# Designing a minibinder against the DBL DH domain

The target is the DH domain of the human proto-oncogene DBL.

Target sequence: LKNHVLNELIQTERVYVRELYTVLLGYRAEMDNPEMFDLMPPLLRNKKDILFGNMAEIYEFHNDIFLSSLENCAHAPERVGPCFLERKDDFQMYAKYCQNKPRSETIWRKYSECAFFQECQRKLKHRLRLDSYLLKPVQRITKYQLLLKELLKYSKDCEGSALLKKALDAMLDLLKSVNDS

Starting binder sequence: FMEEIEREIRDARELIRMAGRGSGPYENVEFDLEEVREELKYNVKEAAENLEIISEYLKEVIRRSPALARETRRLRRKINRLVRKLKKEVRENQ

Here is the predicted structure of the unmutated complex.
Amino acid sequence: LKNHVLNELIQTERVYVRELYTVLLGYRAEMDNPEMFDLMPPLLRNKKDILFGNMAEIYEFHNDIFLSSLENCAHAPERVGPCFLERKDDFQMYAKYCQNKPRSETIWRKYSECAFFQECQRKLKHRLRLDSYLLKPVQRITKYQLLLKELLKYSKDCEGSALLKKALDAMLDLLKSVNDS
Amino acid sequence: FMEEIEREIRDARELIRMAGRGSGPYENVEFDLEEVREELKYNVKEAAENLEIISEYLKEVIRRSPALARETRRLRRKINRLVRKLKKEVRENQ
Repeated sequence: LKNHVLNELIQTERVYVRELYTVLLGYRAEMDNPEMFDLMPPLLRNKKDILFGNMAEIYEFHNDIFLSSLENCAHAPERVGPCFLERKDDFQMYAKYCQNKPRSETIWRKYSECAFFQECQRKLKHRLRLDSYLLKPVQRITKYQLLLKELLKYSKDCEGSALLKKALDAMLDLLKSVNDS
Repeated sequence: FMEEIEREIRDARELIRMAGRGSGPYENVEFDLEEVREELKYNVKEAAENLEIISEYLKEVIRRSPALARETRRLRRKINRLVRKLKKEVRENQ
């Protein structure tokens, strides 16, 4: 059971990184694509940084640092707590993402039916619209605390359980900070 | 003053419709002009800035589409006049 939870953490991290990449290239980068000119409202293009917030920074952190840190834990479950704690300050970028979310939602509501978003969704073959993917970073923090709770349940009396509990507490503090903003 | 500006925006949108082209760029501009009209209710400075963005967009439409250039220049001149009117109003009320 402990190995199943660790594998889920790693596998869902790979999926998360891929989803962020797909949104940044399939939507955000397409806003600057000359071939999309006829579909791109000028005021929407000027709001791309508001629409996506700091998602590119979140992607870079997970792609360049955190995924590999978790993959290195595949054979050392006691290292999961330290992986989160070593990057505690980096996770604070999620507060910025969520603080921007109301401004992002305002832009999405104004433009959700425009041809640009419809074409991006079609090309990506996504069943869900962009707003579902913009919510993924918020959902990911919740997933981390749930998976850490499960790991701690199966890791009592283990050497790494104290650090795992500290990691859980750090993610719960982040989630509280995000929900309060 | 604001009713006059809103009327001029509506006239620009009608100019787009009378072209009868159904082009993507003109549809984009028409939609964004309605957003500017709503914005005038709350923030005249932002509305002026967004019209400038639309004017720069129309400059690119002229470059990309020689067949549309004459009509697009006409529309762009109307937009630029609106920008000047709004910027003057912002300065005089500061």

Every structure and binding effect here is predicted by computer, not measured.

## Step 1

Problem: Would Glu38 to Lys be a setback for this binder?

Solution: No, predicted binding improves, and this design becomes the incumbent. Neither side chain at this helix 2 position touches the target steadily, so the benefit is probably indirect. The neighbouring Glu39 gains a salt bridge to target Lys110, while binder Pro25 leaves target Phe37.

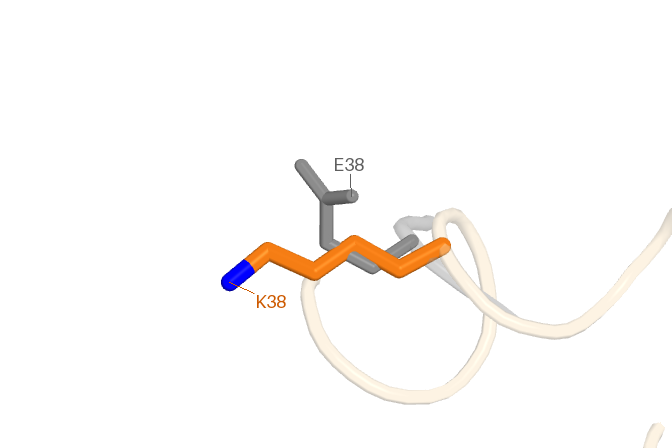
Glu38 to Lys, with the old side chain gray and the new one orange; target residues, blue when present, are too distant to appear. The close-ups each come from a single predicted structure, whose polar contacts are dashed; some don't hold up in repeat predictions, and the text doesn't count them.

## Step 2

Problem: Is binding lower or higher after the binder mutations Phe31 to Glu and Asn50 to Phe?

Solution: Far lower, in the prediction. In the incumbent, Phe31 on helix 2 rests against target Tyr111, and Asn50 on helix 3 against target Leu43. The mutant cannot be placed reliably. Lost aromatic packing or added bulk could be responsible.

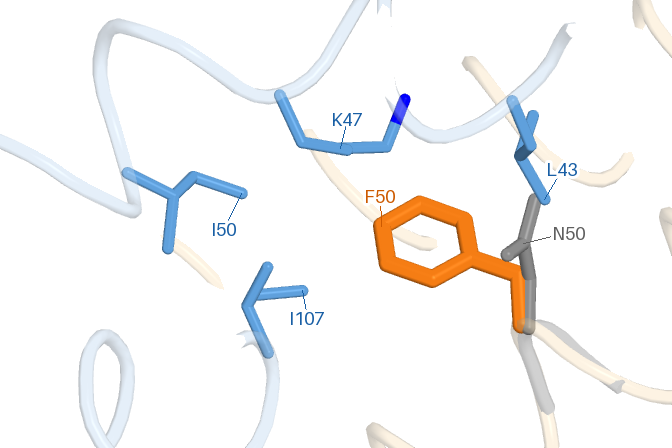
Asn50 to Phe, with the old binder overlaid on the new pose, near target Leu43, Lys47, Ile50 and Ile107.

## Step 3

Problem: Would Ile53 to Glu strengthen the binder's grip?

Solution: No, modelled binding stays roughly where it was, and the incumbent remains. Ile53 on helix 3 touches target Pro42, Leu43 and Asn46. Glutamate keeps only Leu43 of these but forms a salt bridge with target Lys47, which may offset the lost packing.

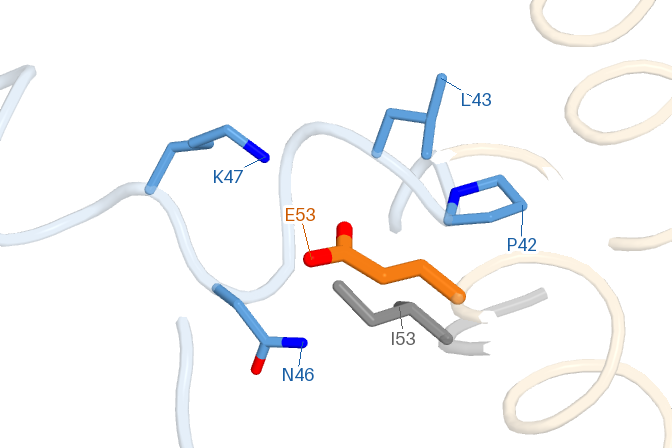
Ile53 to Glu beside target Pro42, Leu43, Asn46 and Lys47.

## Step 4

Problem: True or false: Glu27 to Lys with Ile53 to Glu makes this a weaker binder.

Solution: False; predicted binding barely shifts, and neither mutation is kept. Binder position 27, on helix 2, has no steady contact with either charge. Glu53 now trades the isoleucine's packing for a hydrogen bond to target Asn46, suggesting that this site accommodates polar interactions too.

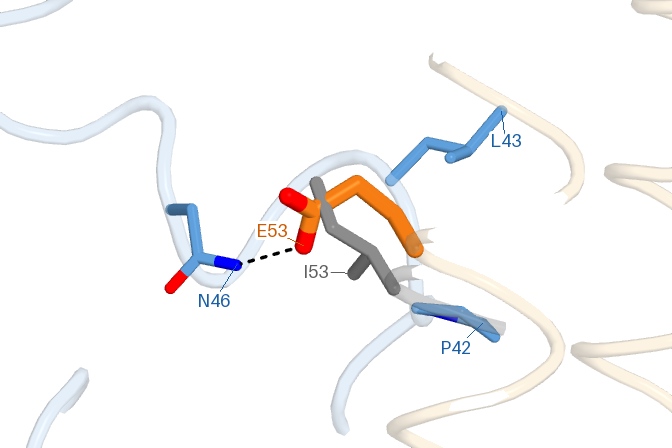
Ile53 to Glu with target Pro42, Leu43 and Asn46.

## Step 5

Problem: What consequence do the binder mutations Glu39 to Asp and Tyr57 to Lys have?

Solution: Computed binding becomes much weaker, with no dependable bound arrangement. The shorter aspartate may miss the salt bridge to target Lys110, and lysine lacks the ring that Tyr57, on helix 3, lays against target Phe37 and Pro42. This step cannot separate the two effects.

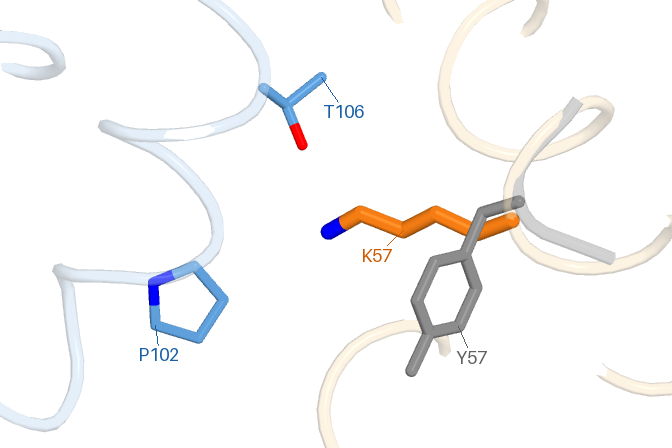
Tyr57 to Lys, with the old binder overlaid on the new pose, near target Pro102 and Thr106.

## Step 6

Problem: True or false: Asp32 to Val would cost the binder some of its binding.

Solution: True, much of the predicted binding is lost. Asp32 on helix 2 nestles against target Pro42 and Leu43, and hydrogen-bonds to the Leu43 backbone and to target Tyr111. Valine's side chain cannot form those bonds, which may be why the mutant finds no convincing fit.

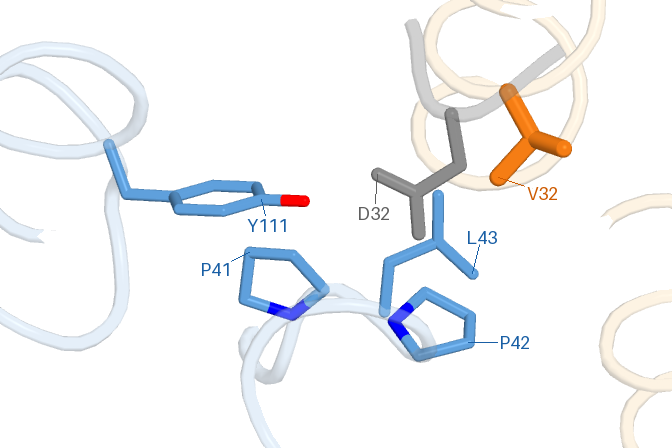
Asp32 to Val among target Pro41, Pro42, Leu43 and Tyr111.

## Step 7

Problem: Would Ala19 to Gly with Asn50 to Asp be a step backward for this binder?

Solution: No, the prediction is more like standing still, so the incumbent stays. Position 19 on helix 1 makes no steady contact either way. Asp50 touches target Leu43 as the similarly sized asparagine does, so a negative charge appears tolerable there.

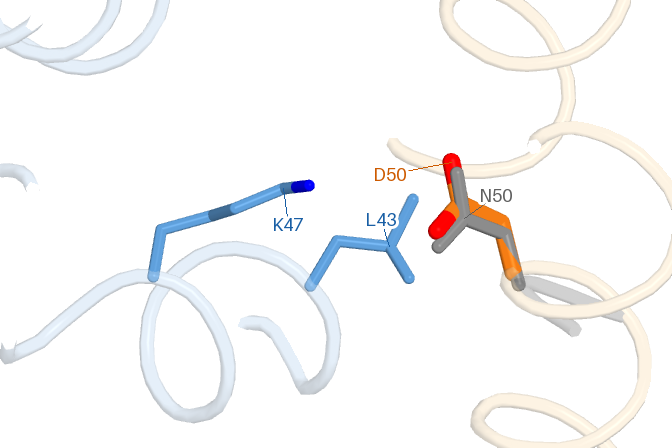
Asn50 to Asp beside target Leu43 and Lys47.

## Step 8

Problem: Is binding lower or higher after changing the binder's Tyr57 to Leu?

Solution: Much lower, as modelled, and the binder's placement becomes uncertain. This single mutation removes the ring lying against target Phe37 and Pro42. Leucine is hydrophobic but shorter and branched, so this patch seems to need a broad, flat face.

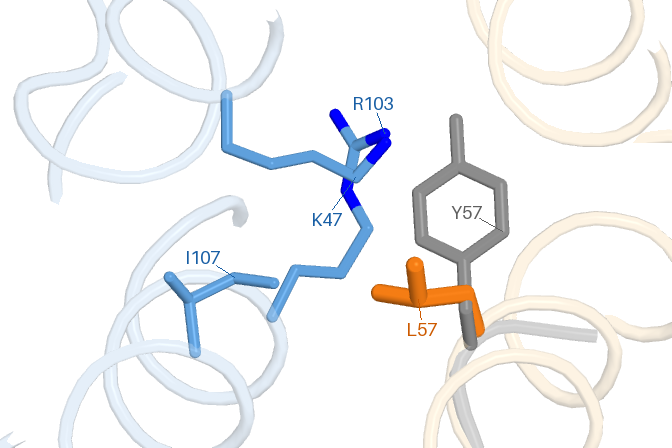
Tyr57 to Leu, with the old binder overlaid on the new pose, near target Lys47, Arg103 and Ile107.

## Step 9

Problem: Would Asp32 to Thr with Val61 to Trp strengthen the binder's grip?

Solution: No, the predicted grip weakens greatly, and no trustworthy complex emerges. Threonine lacks the carboxylate suited to bonding with target Leu43 and Tyr111. Tryptophan may crowd target Phe37, which Val61 touches from helix 3. Step 6 makes the loss of Asp32 a suspect, but either mutation could contribute.

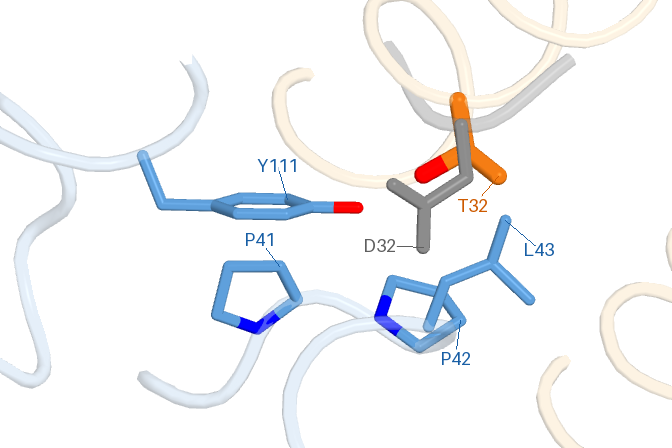
Asp32 to Thr among target Pro41, Pro42, Leu43 and Tyr111.

## Step 10

Problem: True or false: Arg64 to Tyr makes this a weaker binder.

Solution: True, it is predicted to be weaker. Tyrosine preserves this helix 3 position's contact with target Phe37 but loses arginine's hydrogen bond to the backbone of target Pro34. A new salt bridge from binder Glu60 to target Arg45 apparently fails to compensate.

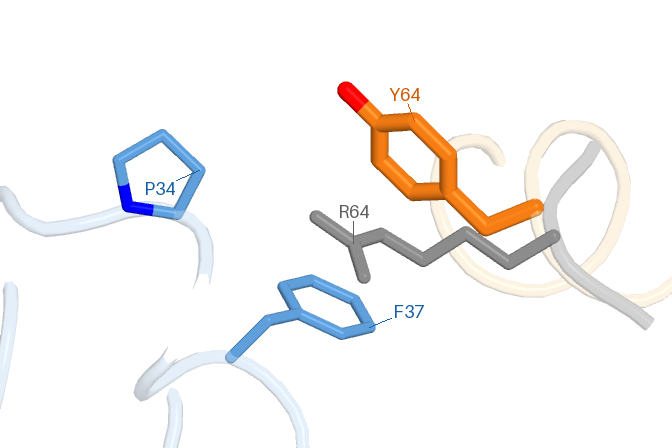
Arg64 to Tyr beside target Pro34 and Phe37.

## Step 11

Problem: What do the binder mutations Asn28 to Trp and Glu60 to Val do to binding?

Solution: Predicted binding becomes far weaker. On helix 2, Trp28 retains target Pro41 and reaches target Tyr111 and Cys114, but gives up asparagine's hydrogen bond to the backbone of target Asp38. Binder Pro25, Asp32 and Glu39 also lose contacts. On helix 3, Val60 touches target Phe37 as glutamate does. The bulky tryptophan looks disruptive, though it is not isolated here.

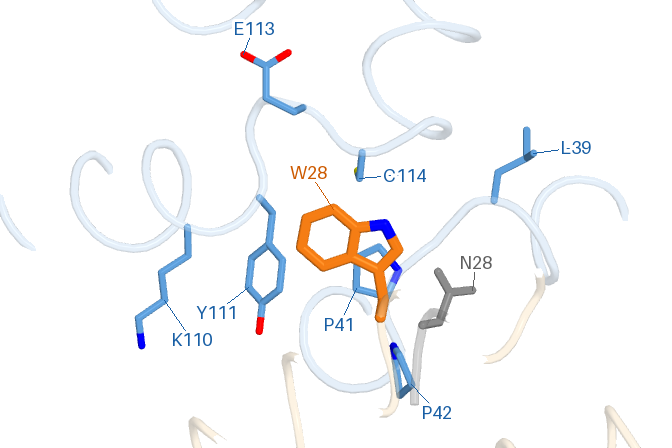
Asn28 to Trp amid target residues including Pro41, Tyr111 and Cys114.

## Step 12

Problem: True or false: Gly22 to Asn with Gly24 to Thr would cost the binder some binding.

Solution: False; it gains predicted binding and replaces the incumbent from step 1. Loop position 22 remains without a steady partner. On helix 2, Gly24 only grazes target Asp38, whereas threonine settles against target Leu39. Binder Asn28 also shifts its hydrogen bond from the backbone of Asp38 to that of Leu39. The added packing may help, as may replacing flexible glycines. The gain comes despite losing binder Glu39's bridge to target Lys110.

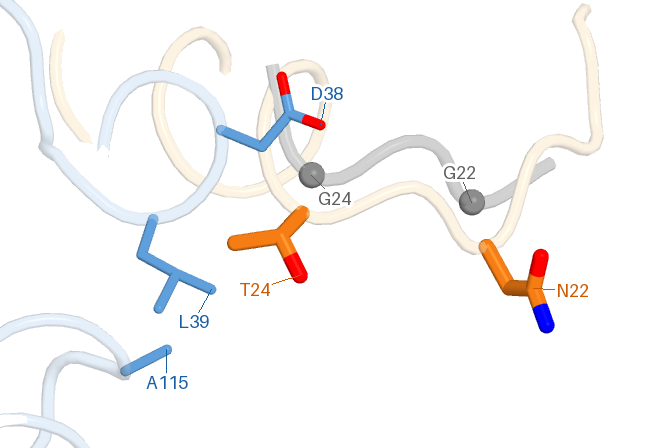
Gly24 to Thr and Gly22 to Asn, with target Asp38, Leu39 and Ala115.

## Step 13

Problem: Would Ser23 to Asn with Ile53 to Glu set this binder back?

Solution: No, computed binding stands about still, and the incumbent holds. Position 23 on helix 2 has no steady contact before or after. Glu53 again exchanges some packing for a salt bridge to target Lys47, but binder Glu46 loses its own bridge to that lysine, and binder Glu35 its bridge to target Lys110. The changes seem to cancel.

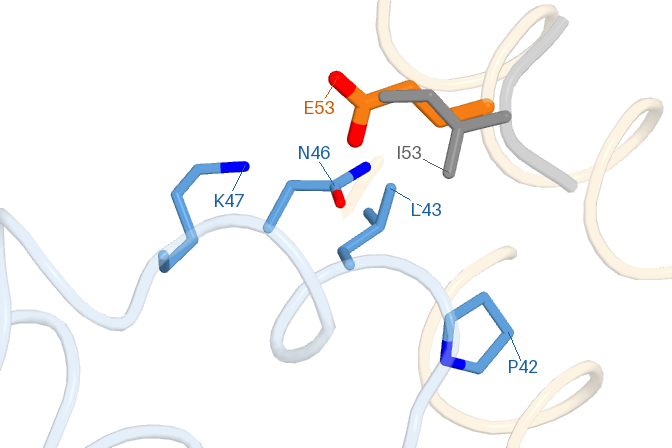
Ile53 to Glu near target Pro42, Leu43, Asn46 and Lys47.

## Step 14

Problem: Is binding lower or higher after the binder mutations Phe1 to Met and Val44 to Pro?

Solution: Slightly higher in the prediction, and both are carried forward. Neither the first residue nor position 44 on helix 3 steadily meets the target, before or after. Binder Asn28 regains its bond to the backbone of target Asp38, while binder Glu46 loses its bridge to target Lys47. These contacts do not clearly explain the gain.

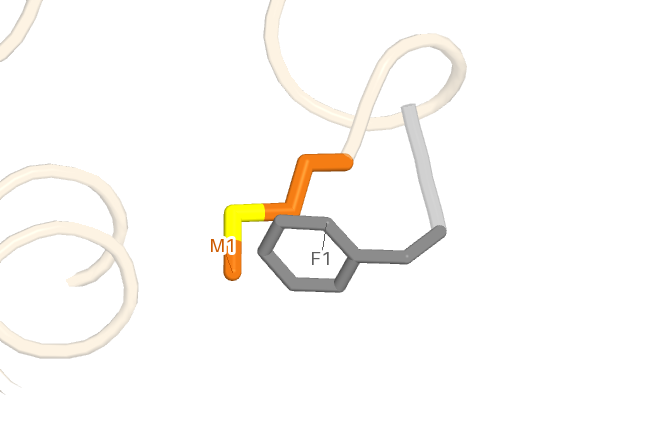
Phe1 to Met, with the old binder overlaid on the new pose and no target residue near enough to draw.

## Step 15

Problem: Would Met2 to Ile with Ser65 to His strengthen the binder's grip?

Solution: Yes, the modelled grip strengthens slightly, giving a new incumbent. Position 2 on helix 1 remains without steady contact. In a loop, His65 touches and hydrogen-bonds to target Asp38, where the shorter serine has no lasting partner. That is a plausible source of the gain, although the mutations are not tested separately.

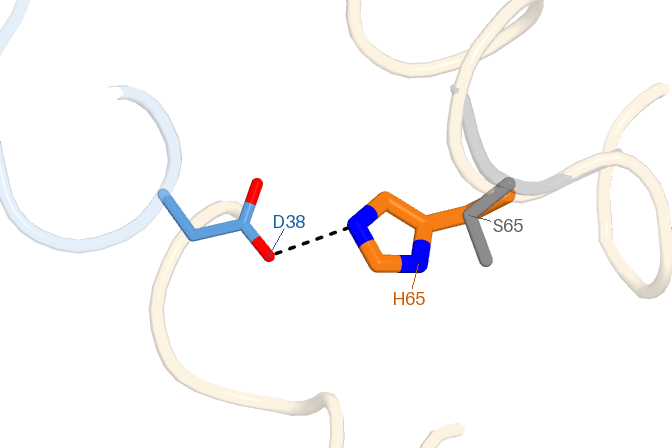
Ser65 to His beside target Asp38.

## Step 16

Problem: True or false: Asn28 to Trp alone makes this a weaker binder.

Solution: True, predicted binding becomes far weaker. Tryptophan keeps the backbone bond to target Asp38 and spreads over target Leu39, Met40, Pro41 and Cys114, but loses the backbone bond to Leu39. Binder Thr24, Pro25 and Asp32 lose packing against target Leu39, Asp38 and Tyr111, respectively. Consistent with step 11, the large ring seems to gain contacts at its neighbours' expense.

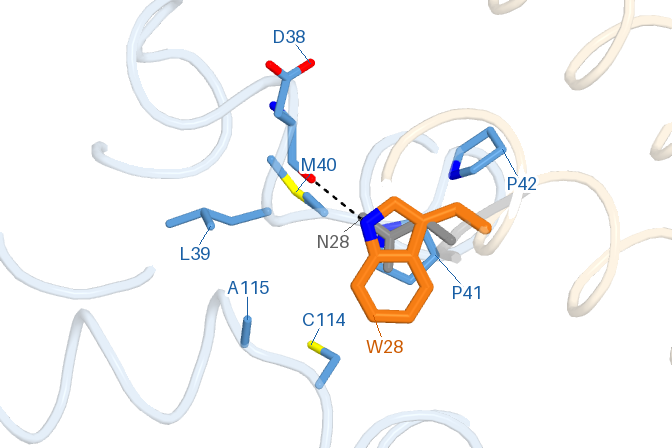
Asn28 to Trp amid target residues including Asp38, Leu39, Met40, Pro41 and Cys114.

## Step 17

Problem: What consequence does changing the binder's Tyr57 to Phe have?

Solution: Essentially none for predicted binding, and the incumbent stays. Its Tyr57 hydrogen-bonds to the backbone of target Phe37, Asp38 and Met40. Phenylalanine loses those bonds but still lies against target Phe37 and Pro42. Set beside leucine's result, this suggests that the ring matters more than the hydroxyl.

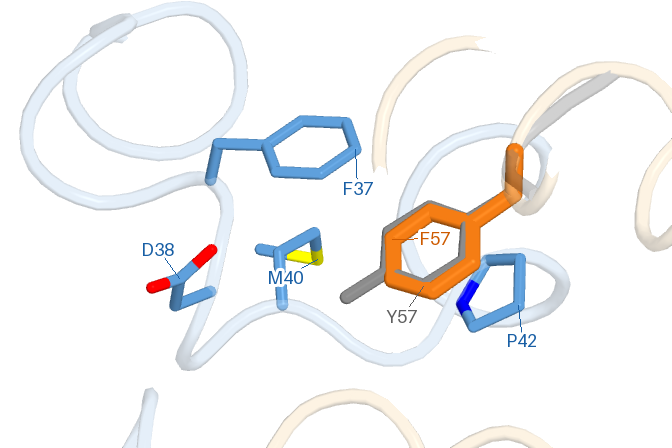
Tyr57 to Phe with target Phe37, Asp38, Met40 and Pro42.

## What this target wants from a binder

The best design is the incumbent from step 15, predicted to bind far better than the start. It carries Phe1 to Met, Met2 to Ile, Gly22 to Asn, Gly24 to Thr, Glu38 to Lys, Val44 to Pro and Ser65 to His.

Final binder sequence: MIEEIEREIRDARELIRMAGRNSTPYENVEFDLEEVRKELKYNPKEAAENLEIISEYLKEVIRRHPALARETRRLRRKINRLVRKLKKEVRENQ

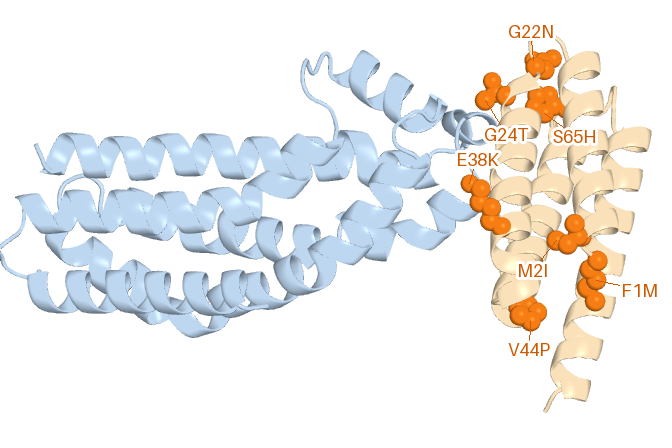
The final complex, with the target pale blue, the binder pale orange and side chains that differ from the start as orange spheres.

The predictions favor a binder whose helices 2 and 3 cover target Phe37, Pro42, Leu43 and Tyr111 while hydrogen-bonding to exposed backbone nearby. On the binder, that means aspartate at 32, an aromatic ring at 57, compact asparagine at 28 and arginine at 64. Lysine at 38 helps, apparently indirectly. Thr24 and His65 extend the interface to target Leu39 and Asp38, and Phe31 and Val61 seem worth keeping, though the evidence for these four comes from paired mutations.

Binder positions 50 and 53 tolerate acidic residues without benefit, and extra contacts alone do not ensure a gain. The predictions disfavor valine at 32, leucine at 57, tryptophan at 28 and tyrosine at 64. Threonine at 32 and lysine at 57, tried only in pairs, also look best avoided.